# Editing an antibody against a Winogradskyella DUF1311 protein

How does an antibody grip a surface where charge and hydrocarbon sit side by side? This mostly helical site on a DUF1311 domain-containing protein from Winogradskyella mixes lysines, arginine and acids with aliphatic residues. A binder can pair with the charges or pack against the carbon, and either way must displace water.

Target: MRFRIFYKLLFGSMLFGFSQNTKDVGFIKEQTYLKYSEKVDCNNTSGSNFETRICLNIKLRRVDSIMLSKFDKFVNTVNNDSLKSIFLDYQKNWEAERKSISLLKSDGFKGHVEAIIYMSSMVELTKLRLKAIANILDEED

Starting antibody Fv: VH: EVQLQQSGAELVKPGASVKLSCTASGFDFELLSMHWVKQRPEKGLEWIGRIDVLAGKTKYDPKFQDKATITADTSSNTAYLQLSSLTSEDTAVYYCAGEPGYPLDYWGQGTTLTVSS VL: DIQMTQSPASLSASVGETVTITCRASGNVNKYVAWYQQKQGKSPQLLVYNANKLGDGVPSRFSGSGSGTQYSLKINSLQPEDFGSYYCQHNGLRGSTFGGGTKLEIK

In silico complex, binder last:
Amino acid sequence: MRFRIFYKLLFGSMLFGFSQNTKDVGFIKEQTYLKYSEKVDCNNTSGSNFETRICLNIKLRRVDSIMLSKFDKFVNTVNNDSLKSIFLDYQKNWEAERKSISLLKSDGFKGHVEAIIYMSSMVELTKLRLKAIANILDEED
Amino acid sequence: EVQLQQSGAELVKPGASVKLSCTASGFDFELLSMHWVKQRPEKGLEWIGRIDVLAGKTKYDPKFQDKATITADTSSNTAYLQLSSLTSEDTAVYYCAGEPGYPLDYWGQGTTLTVSS
Amino acid sequence: DIQMTQSPASLSASVGETVTITCRASGNVNKYVAWYQQKQGKSPQLLVYNANKLGDGVPSRFSGSGSGTQYSLKINSLQPEDFGSYYCQHNGLRGSTFGGGTKLEIK
């Protein structure tokens, strides 16, 4: 597997090729997802933990974007400003809850496994939120 | 990269039913809303309905509520359109189109359905 | 149910001209309007989404605008490959509706 993750051109500053596959674990937990420059064919991977992290990160970015888009479409149908504000607050708090649960699930693991558990939890919780939003939209009919 | 591959042309008799398929690749199928669109010869596009694959929820245009049934099978990454009680008015090209979170960005090649006695 | 009234149904223009196609929604669609191009014998292709955002790879001579119930697609400096059919679409919570289409022909 190729070590091609770049953090702002960290090549010269940190022997990047030697430890690169675990350096971004802290960044993942601080952000929803990272930008990777590596191109990985997620339909045909080697199964390495490195490729698994990249493909989970891509999936997390995608599912998060879809969830935010559907939530935006829903909240724009709410005509009551007080009620709209409650939905916006709920969404913000849910995003924090998603992160907290994922941090708890990954606690006690290290390196690639820690990142994989964290991102897998983030993906699955976001899918559950998507289903919840879809159910709300169905009931509004 | 994302592809929607539709089933082949169908020739069916009036009164029968038909089930058209649309298989997705290159995208996480469960994250799609899959739409079906009808286009009769020399006519415009008519929206039939959609399925939110993850939630299993469907919506239909009222004109198609009693004509069409949309389903999805996540094990095969395939969405289906079933049309019942076929008449000559159902003769058309049927498209599937995928909505990954924004409007219909991915389209299948179309399936020609001919209803003839 | 939202109805989308698209006009004109047919339009003739020369290469290099600028044309505008309009869609009127029967109610507020909150800019959830897309525009598609369909060349004869082909599947539709996305041009514009959310009223004014260009799809990937779409030439900048295409632009969308509008809000509320009134939306437009503008094609600046027509090219030979722009002739074909155009459709607006509202894609909302309760369903979706296409406009009737505009056939753009070379004069």

Each effect comes from a model's assessment of the interface, so structures and outcomes alike are computed, not measured. H: and L: mark the heavy and light chains, each numbered sequentially; unprefixed residues are the target's. The reference is the best design so far, initially the starting antibody.

## H:p.Leu32Tyr, H:p.Pro100Phe, H:p.Gly101Trp

H:Leu32 has no steady contact, H:Pro100 grazes Ile66, and the H:Gly101 backbone hydrogen-bonds to Ser69. What do three aromatics do?

Prediction: The modelled interaction gets weaker. H:Phe100 meets Arg62 and Ile66, H:Trp101 meets Arg62 and Ser65 without the Ser69 bond, and H:Tyr32 stays unengaged. These contacts leave the decline unexplained.

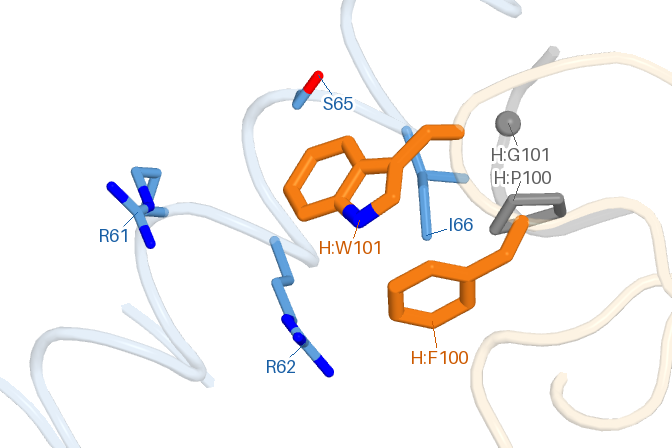
H:p.Gly101Trp and H:p.Pro100Phe near Arg62, Ser65 and Ile66, with the old binder overlaid on the new pose (old side chains gray, new orange, target blue). These views use one predicted model apiece and draw its polar contacts as dashes; only those that persist from model to model count as bonds in the text.

## H:p.Pro100Phe, L:p.Tyr32Phe

H:Pro100 skims Ile66, while L:Tyr32 in CDR-L1 rests on Lys73 and hydrogen-bonds to Asp72 and Asn76. Does phenylalanine suit both positions?

Prediction: The pair is predicted to be tolerated, and the reference stands. In a shifted pose, H:Phe100 packs against Arg62 and Ile66, and L:Phe32 against its predecessor's partners. New packing may offset the lost hydroxyl bonds.

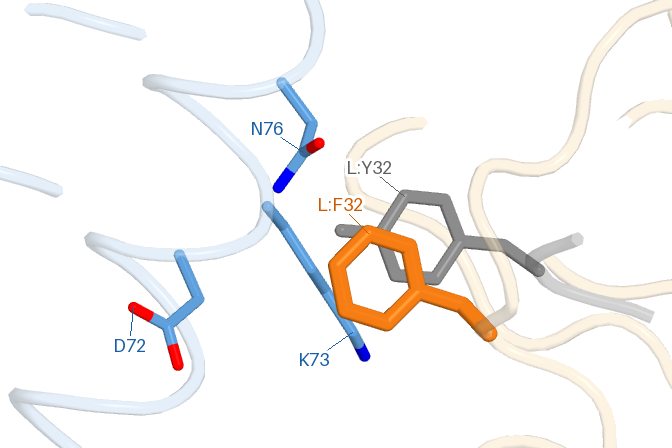
L:p.Tyr32Phe beside Asp72, Lys73 and Asn76.

## H:p.Phe27Asp, H:p.Asp28Tyr

In CDR-H1, H:Phe27 leans on Arg62 and H:Asp28 forms a salt bridge with Lys59. What if ring and acid trade places?

Prediction: This mutant is less likely to bind, by the model. H:Asp27 takes over the bridge, and H:Tyr28 covers Lys59 and Arg62. Both kinds of contact survive, so the ring may matter specifically at H:27.

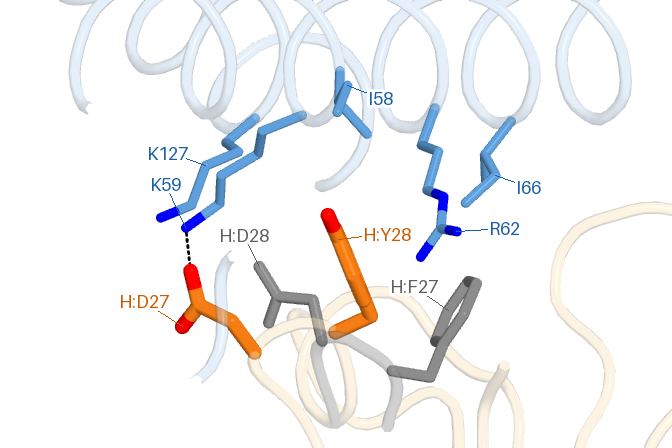
H:p.Phe27Asp and H:p.Asp28Tyr near Ile58, Lys59 and Arg62.

## H:p.Leu31Phe, L:p.Tyr32Phe, L:p.Gly55Ala

H:Leu31 sits on Val63 and Ile66, L:Tyr32 engages Asp72, Lys73 and Asn76, and L:Gly55 has no lasting partner. How does extra hydrophobicity fare?

Prediction: Predicted binding is weaker. H:Phe31 additionally reaches Lys59 and Lys127, L:Phe32 gives up the hydrogen bonds, and L:Ala55 stays clear. The ring at H:31 may fit less well than leucine, but no edit is isolated.

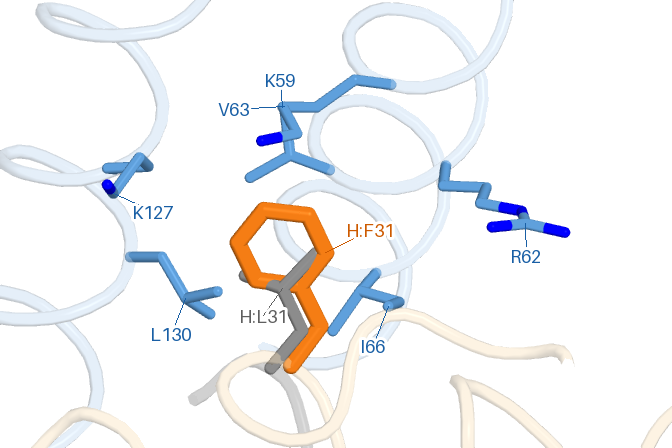
H:p.Leu31Phe among Lys59, Val63, Ile66 and Lys127.

## L:p.Leu93Asp, L:p.Arg94Thr

In CDR-L3, L:Leu93 touches Lys73, Thr77 and Leu137, while L:Arg94 brushes Glu140 and Asp141. What follows from making this loop more negative?

Prediction: The change is predicted to be damaging. L:Asp93 keeps the same neighbors without forming a salt bridge, L:Thr94 loses touch, and the H:Gly101 bond to Ser69 disappears. An unpaired acid against Leu137 is probably costly to dehydrate.

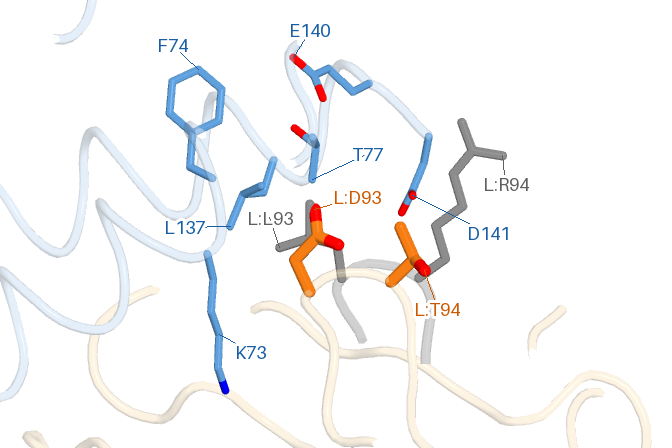
L:p.Leu93Asp and L:p.Arg94Thr near Lys73, Thr77, Leu137, Glu140 and Asp141.

## H:p.Asp28Phe, H:p.Gly101Trp, L:p.Gly92Trp

H:Asp28 pairs with Lys59, H:Gly101 bonds to Ser69, and L:Gly92 makes no steady contact. What do rings in three different loops bring?

Prediction: Predicted binding is stronger, and this mutant becomes the reference. The pose shifts, setting H:Phe28 on Ile58, Lys59 and Arg62, and H:Trp101 on Ser65 and Ile66. L:Trp92 covers Lys73, Asn76 and Thr77, with a backbone bond to Lys73. Together, the added packing seems to outweigh the lost polar contacts.

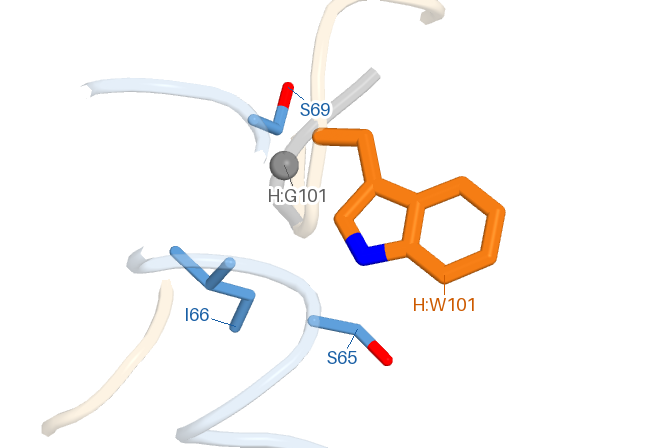
H:p.Gly101Trp beside Ser65, Ile66 and Ser69.

## H:p.Ala55Asp, H:p.Pro100Phe, L:p.Tyr32Phe

H:Ala55 in CDR-H2 grazes Lys131 and Asn135, H:Pro100 grazes Ile66, and L:Tyr32 now bonds to Asn76 and the Lys73 backbone. How do an acid and two phenylalanines fit?

Prediction: The modelled interaction gets far weaker, with no reliable placement of the antibody. The phenylalanines were tolerated earlier, which casts suspicion on H:Asp55, although the reference has since changed.

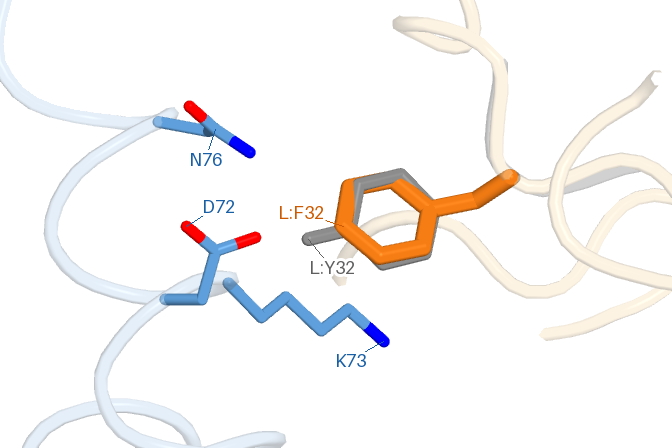
L:p.Tyr32Phe near Asp72, Lys73 and Asn76, overlaid on the reference pose.

## H:p.Lys59Glu, H:p.Pro100Val, H:p.Trp101Thr

H:Lys59 only just reaches Asp141, H:Pro100 skims Ile66, and H:Trp101 rests on Ser65 and Ile66. What comes of a charge reversal and two branched residues?

Prediction: Predicted binding is about unchanged, so the reference stays. H:Glu59 has no steady partner, H:Thr101 brushes Arg62 and Ser65, and H:Val100 settles on Ile66, perhaps replacing the tryptophan's hydrophobic contact.

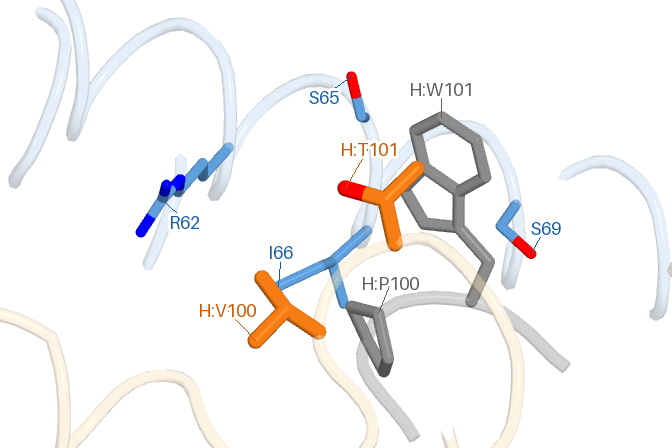
H:p.Trp101Thr and H:p.Pro100Val near Arg62, Ser65 and Ile66.

## H:p.Leu31Thr, H:p.Leu54Asn, L:p.Arg94Glu

H:Leu31 touches Val63, H:Leu54 lies across Lys127, Leu130 and Lys131, and L:Arg94 contacts Asp141, including a backbone bond. Can polar and acidic replacements serve?

Prediction: The mutant is much less likely to bind, by the model, and its position is uncertain. Removing two hydrophobic contacts and placing an acid near Asp141 could each contribute.

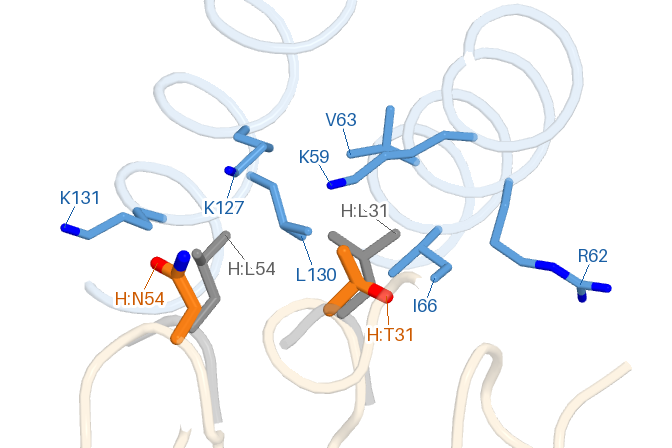
H:p.Leu31Thr and H:p.Leu54Asn near Val63, Lys127, Leu130 and Lys131, overlaid on the reference pose.

## H:p.Trp101Tyr, L:p.Trp92Thr, L:p.Leu93Tyr

H:Trp101 covers Ser65 and Ile66, L:Trp92 spans Lys73, Asn76 and Thr77, and L:Leu93 touches Thr77. What happens when the rings are redistributed?

Prediction: Predicted binding is much weaker. H:Tyr101 and L:Tyr93 keep the old partners and add Ser69 and Leu137 respectively. L:Thr92 loses contact, and the backbone bonds from L:Asn91 to Lys73 and L:Arg94 to Asp141 vanish. The missing L:Trp92 ring is the likeliest cause.

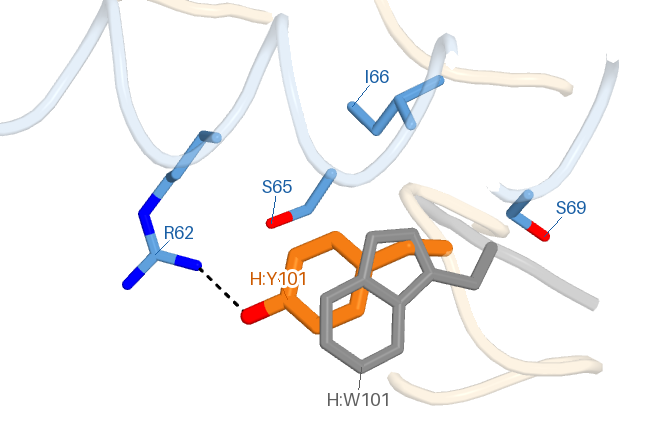
H:p.Trp101Tyr beside Ser65, Ile66 and Ser69.

## H:p.Pro100Phe, L:p.Arg94Lys

H:Pro100 still only skims Ile66, and L:Arg94 holds Asp141. What does a ring do alongside a swap of bases?

Prediction: The pair is predicted to be advantageous and is carried forward. H:Phe100 packs against Ile58 and Arg62 and makes a backbone bond to Arg62, while L:Lys94 preserves the Asp141 contacts. The ring plausibly supplies the gain, but its earlier appearances brought none, so context or the lysine may matter.

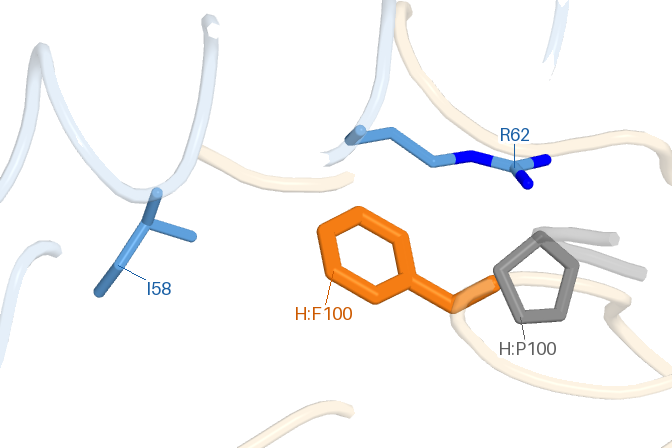
H:p.Pro100Phe near Ile58 and Arg62, with the old binder overlaid on the new pose.

## H:p.Leu54Arg, H:p.Trp101Phe

H:Leu54 rests on Lys127 and Leu130, and H:Trp101 now lies against Ile58, Arg61 and Arg62. How do arginine and a smaller ring compare?

Prediction: The modelled interaction gets much weaker, and no dependable arrangement emerges. Arginine would replace a hydrophobic contact with positive charge beside Lys127. That seems the likelier problem, since an earlier mutant tolerated losing H:Trp101.

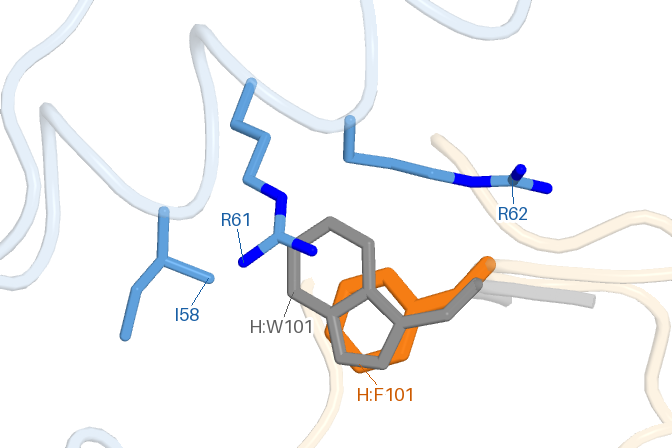
H:p.Trp101Phe near Ile58, Arg61 and Arg62, overlaid on the reference pose.

## H:p.Ser33Arg, H:p.Lys57Arg, L:p.Tyr32Asp

H:Ser33 brushes Arg62, H:Lys57 bonds to Asn135 and pairs with Asp138, and L:Tyr32 engages Asp72 and Lys73. What does additional charge do?

Prediction: These edits are predicted to be severely damaging. H:Arg57 keeps the lysine's contacts and L:Asp32 forms a salt bridge with Lys73, but H:Arg33 lands near Lys70 and Lys73. Repulsion there, perhaps with the loss of the tyrosine ring, probably outweighs the new bridge.

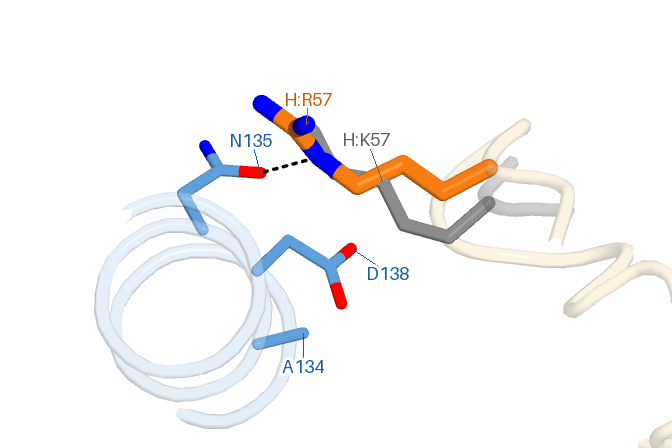
H:p.Lys57Arg beside Ala134, Asn135 and Asp138.

## H:p.Leu54Val, H:p.Ala55Pro

H:Leu54 contacts Lys127 and Leu130, while H:Ala55 grazes Leu130, Lys131 and Ala134. Do other nonpolar shapes suit CDR-H2?

Prediction: By the model, this mutant is far less likely to bind. Neither replacement stays in contact, and H:Phe27 leaves Cys42 and Asn43. Valine may be too short, or proline may distort the loop.

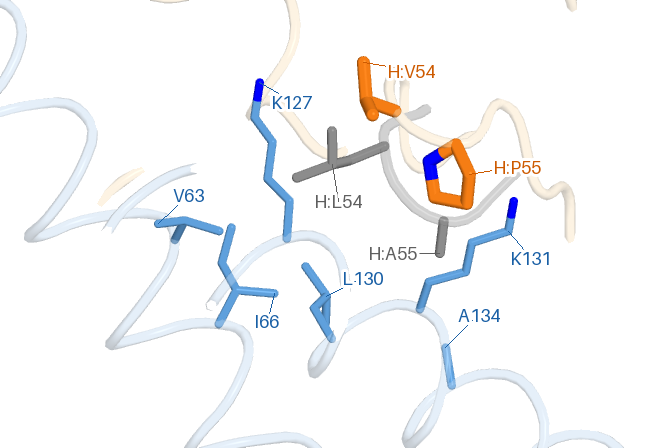
H:p.Leu54Val and H:p.Ala55Pro near Lys127, Leu130, Lys131 and Ala134.

## H:p.Asp52Phe, H:p.Pro103Ala, L:p.Tyr32Phe

H:Asp52 forms a salt bridge with Lys70, H:Pro103 has no steady partner, and L:Tyr32 bonds to Asp72 and rests on Lys73. What if those polar bonds are removed?

Prediction: The modelled interaction gets stronger, making this the reference. H:Phe52 packs against Leu130 and Ala134, L:Phe32 against Lys73 and Asn76, and H:Ala103 stays clear. Covering that nonpolar patch probably helps, while H:Glu99 pairs with Lys70, though the three edits cannot be separated.

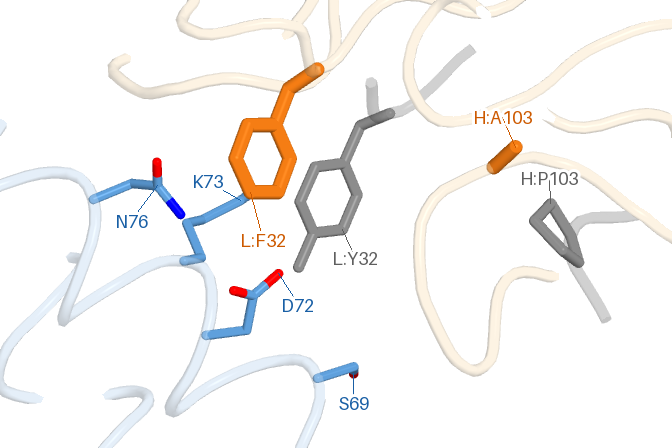
L:p.Tyr32Phe and H:p.Pro103Ala with Ser69, Asp72, Lys73 and Asn76.

## H:p.Leu54Pro, H:p.Lys59Ser, L:p.Phe32Ala

H:Leu54 spans Lys127, Leu130 and Lys131, H:Lys59 pairs with Asp141, and L:Phe32 covers Lys73 and Asn76. What do smaller residues do here?

Prediction: Predicted binding is far weaker, and the model cannot place the antibody with confidence. Trimming two packing groups and a salt bridge probably removes too much support.

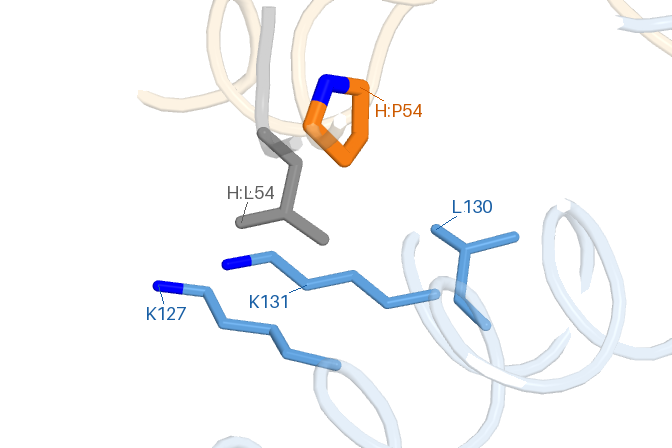
H:p.Leu54Pro near Lys127, Leu130 and Lys131, overlaid on the reference pose.

## The resulting design

The best design carries H:p.Asp28Phe, H:p.Asp52Phe, H:p.Pro100Phe, H:p.Gly101Trp, H:p.Pro103Ala, L:p.Tyr32Phe, L:p.Gly92Trp and L:p.Arg94Lys. Its interface is confidently modelled, and its predicted binding is far stronger than the starting antibody's.

Final sequence: VH: EVQLQQSGAELVKPGASVKLSCTASGFFFELLSMHWVKQRPEKGLEWIGRIFVLAGKTKYDPKFQDKATITADTSSNTAYLQLSSLTSEDTAVYYCAGEFWYALDYWGQGTTLTVSS VL: DIQMTQSPASLSASVGETVTITCRASGNVNKFVAWYQQKQGKSPQLLVYNANKLGDGVPSRFSGSGSGTQYSLKINSLQPEDFGSYYCQHNWLKGSTFGGGTKLEIK

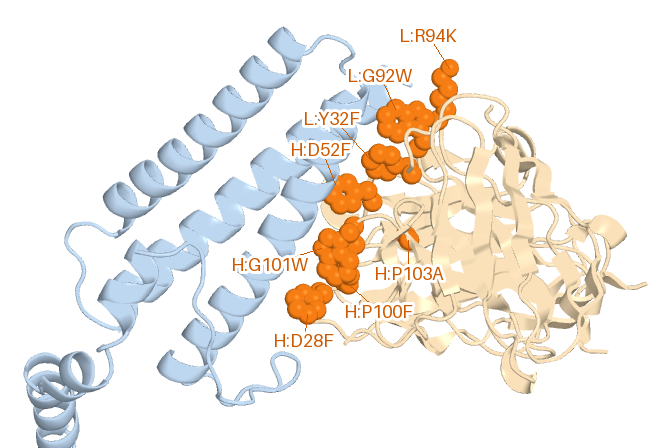
The final complex, with the target pale blue, the binder pale orange and changed side chains as orange spheres.

## What does this target want from a binder?

The predictions favor aromatic packing across this charged surface. Phenylalanines at H:27, H:28 and H:100, with tryptophan at H:101, cover the helix from Cys55 to Ser69. L:Phe32 and L:Trp92 continue over Lys73, Asn76 and Thr77, while H:Phe52 covers Leu130 and Ala134.

They also favor leucine at H:31, on Val63 and Ile66, and at H:54, on Leu130 and its flanking lysines. Every mutant replacing H:Leu54 has far weaker predicted binding, though each carries other edits too.

Matched polar groups complete the modelled interface: H:Glu30 with Lys127, H:Glu99 with Lys70, H:Arg50 with Asp138, H:Lys57 with Asn135, and H:Lys59 and L:Lys94 with Asp141. The predictions argue against shrinking L:Trp92, putting proline at H:54 or H:55, adding acids at hydrophobic contacts, or bringing positive charge close to the target's lysines.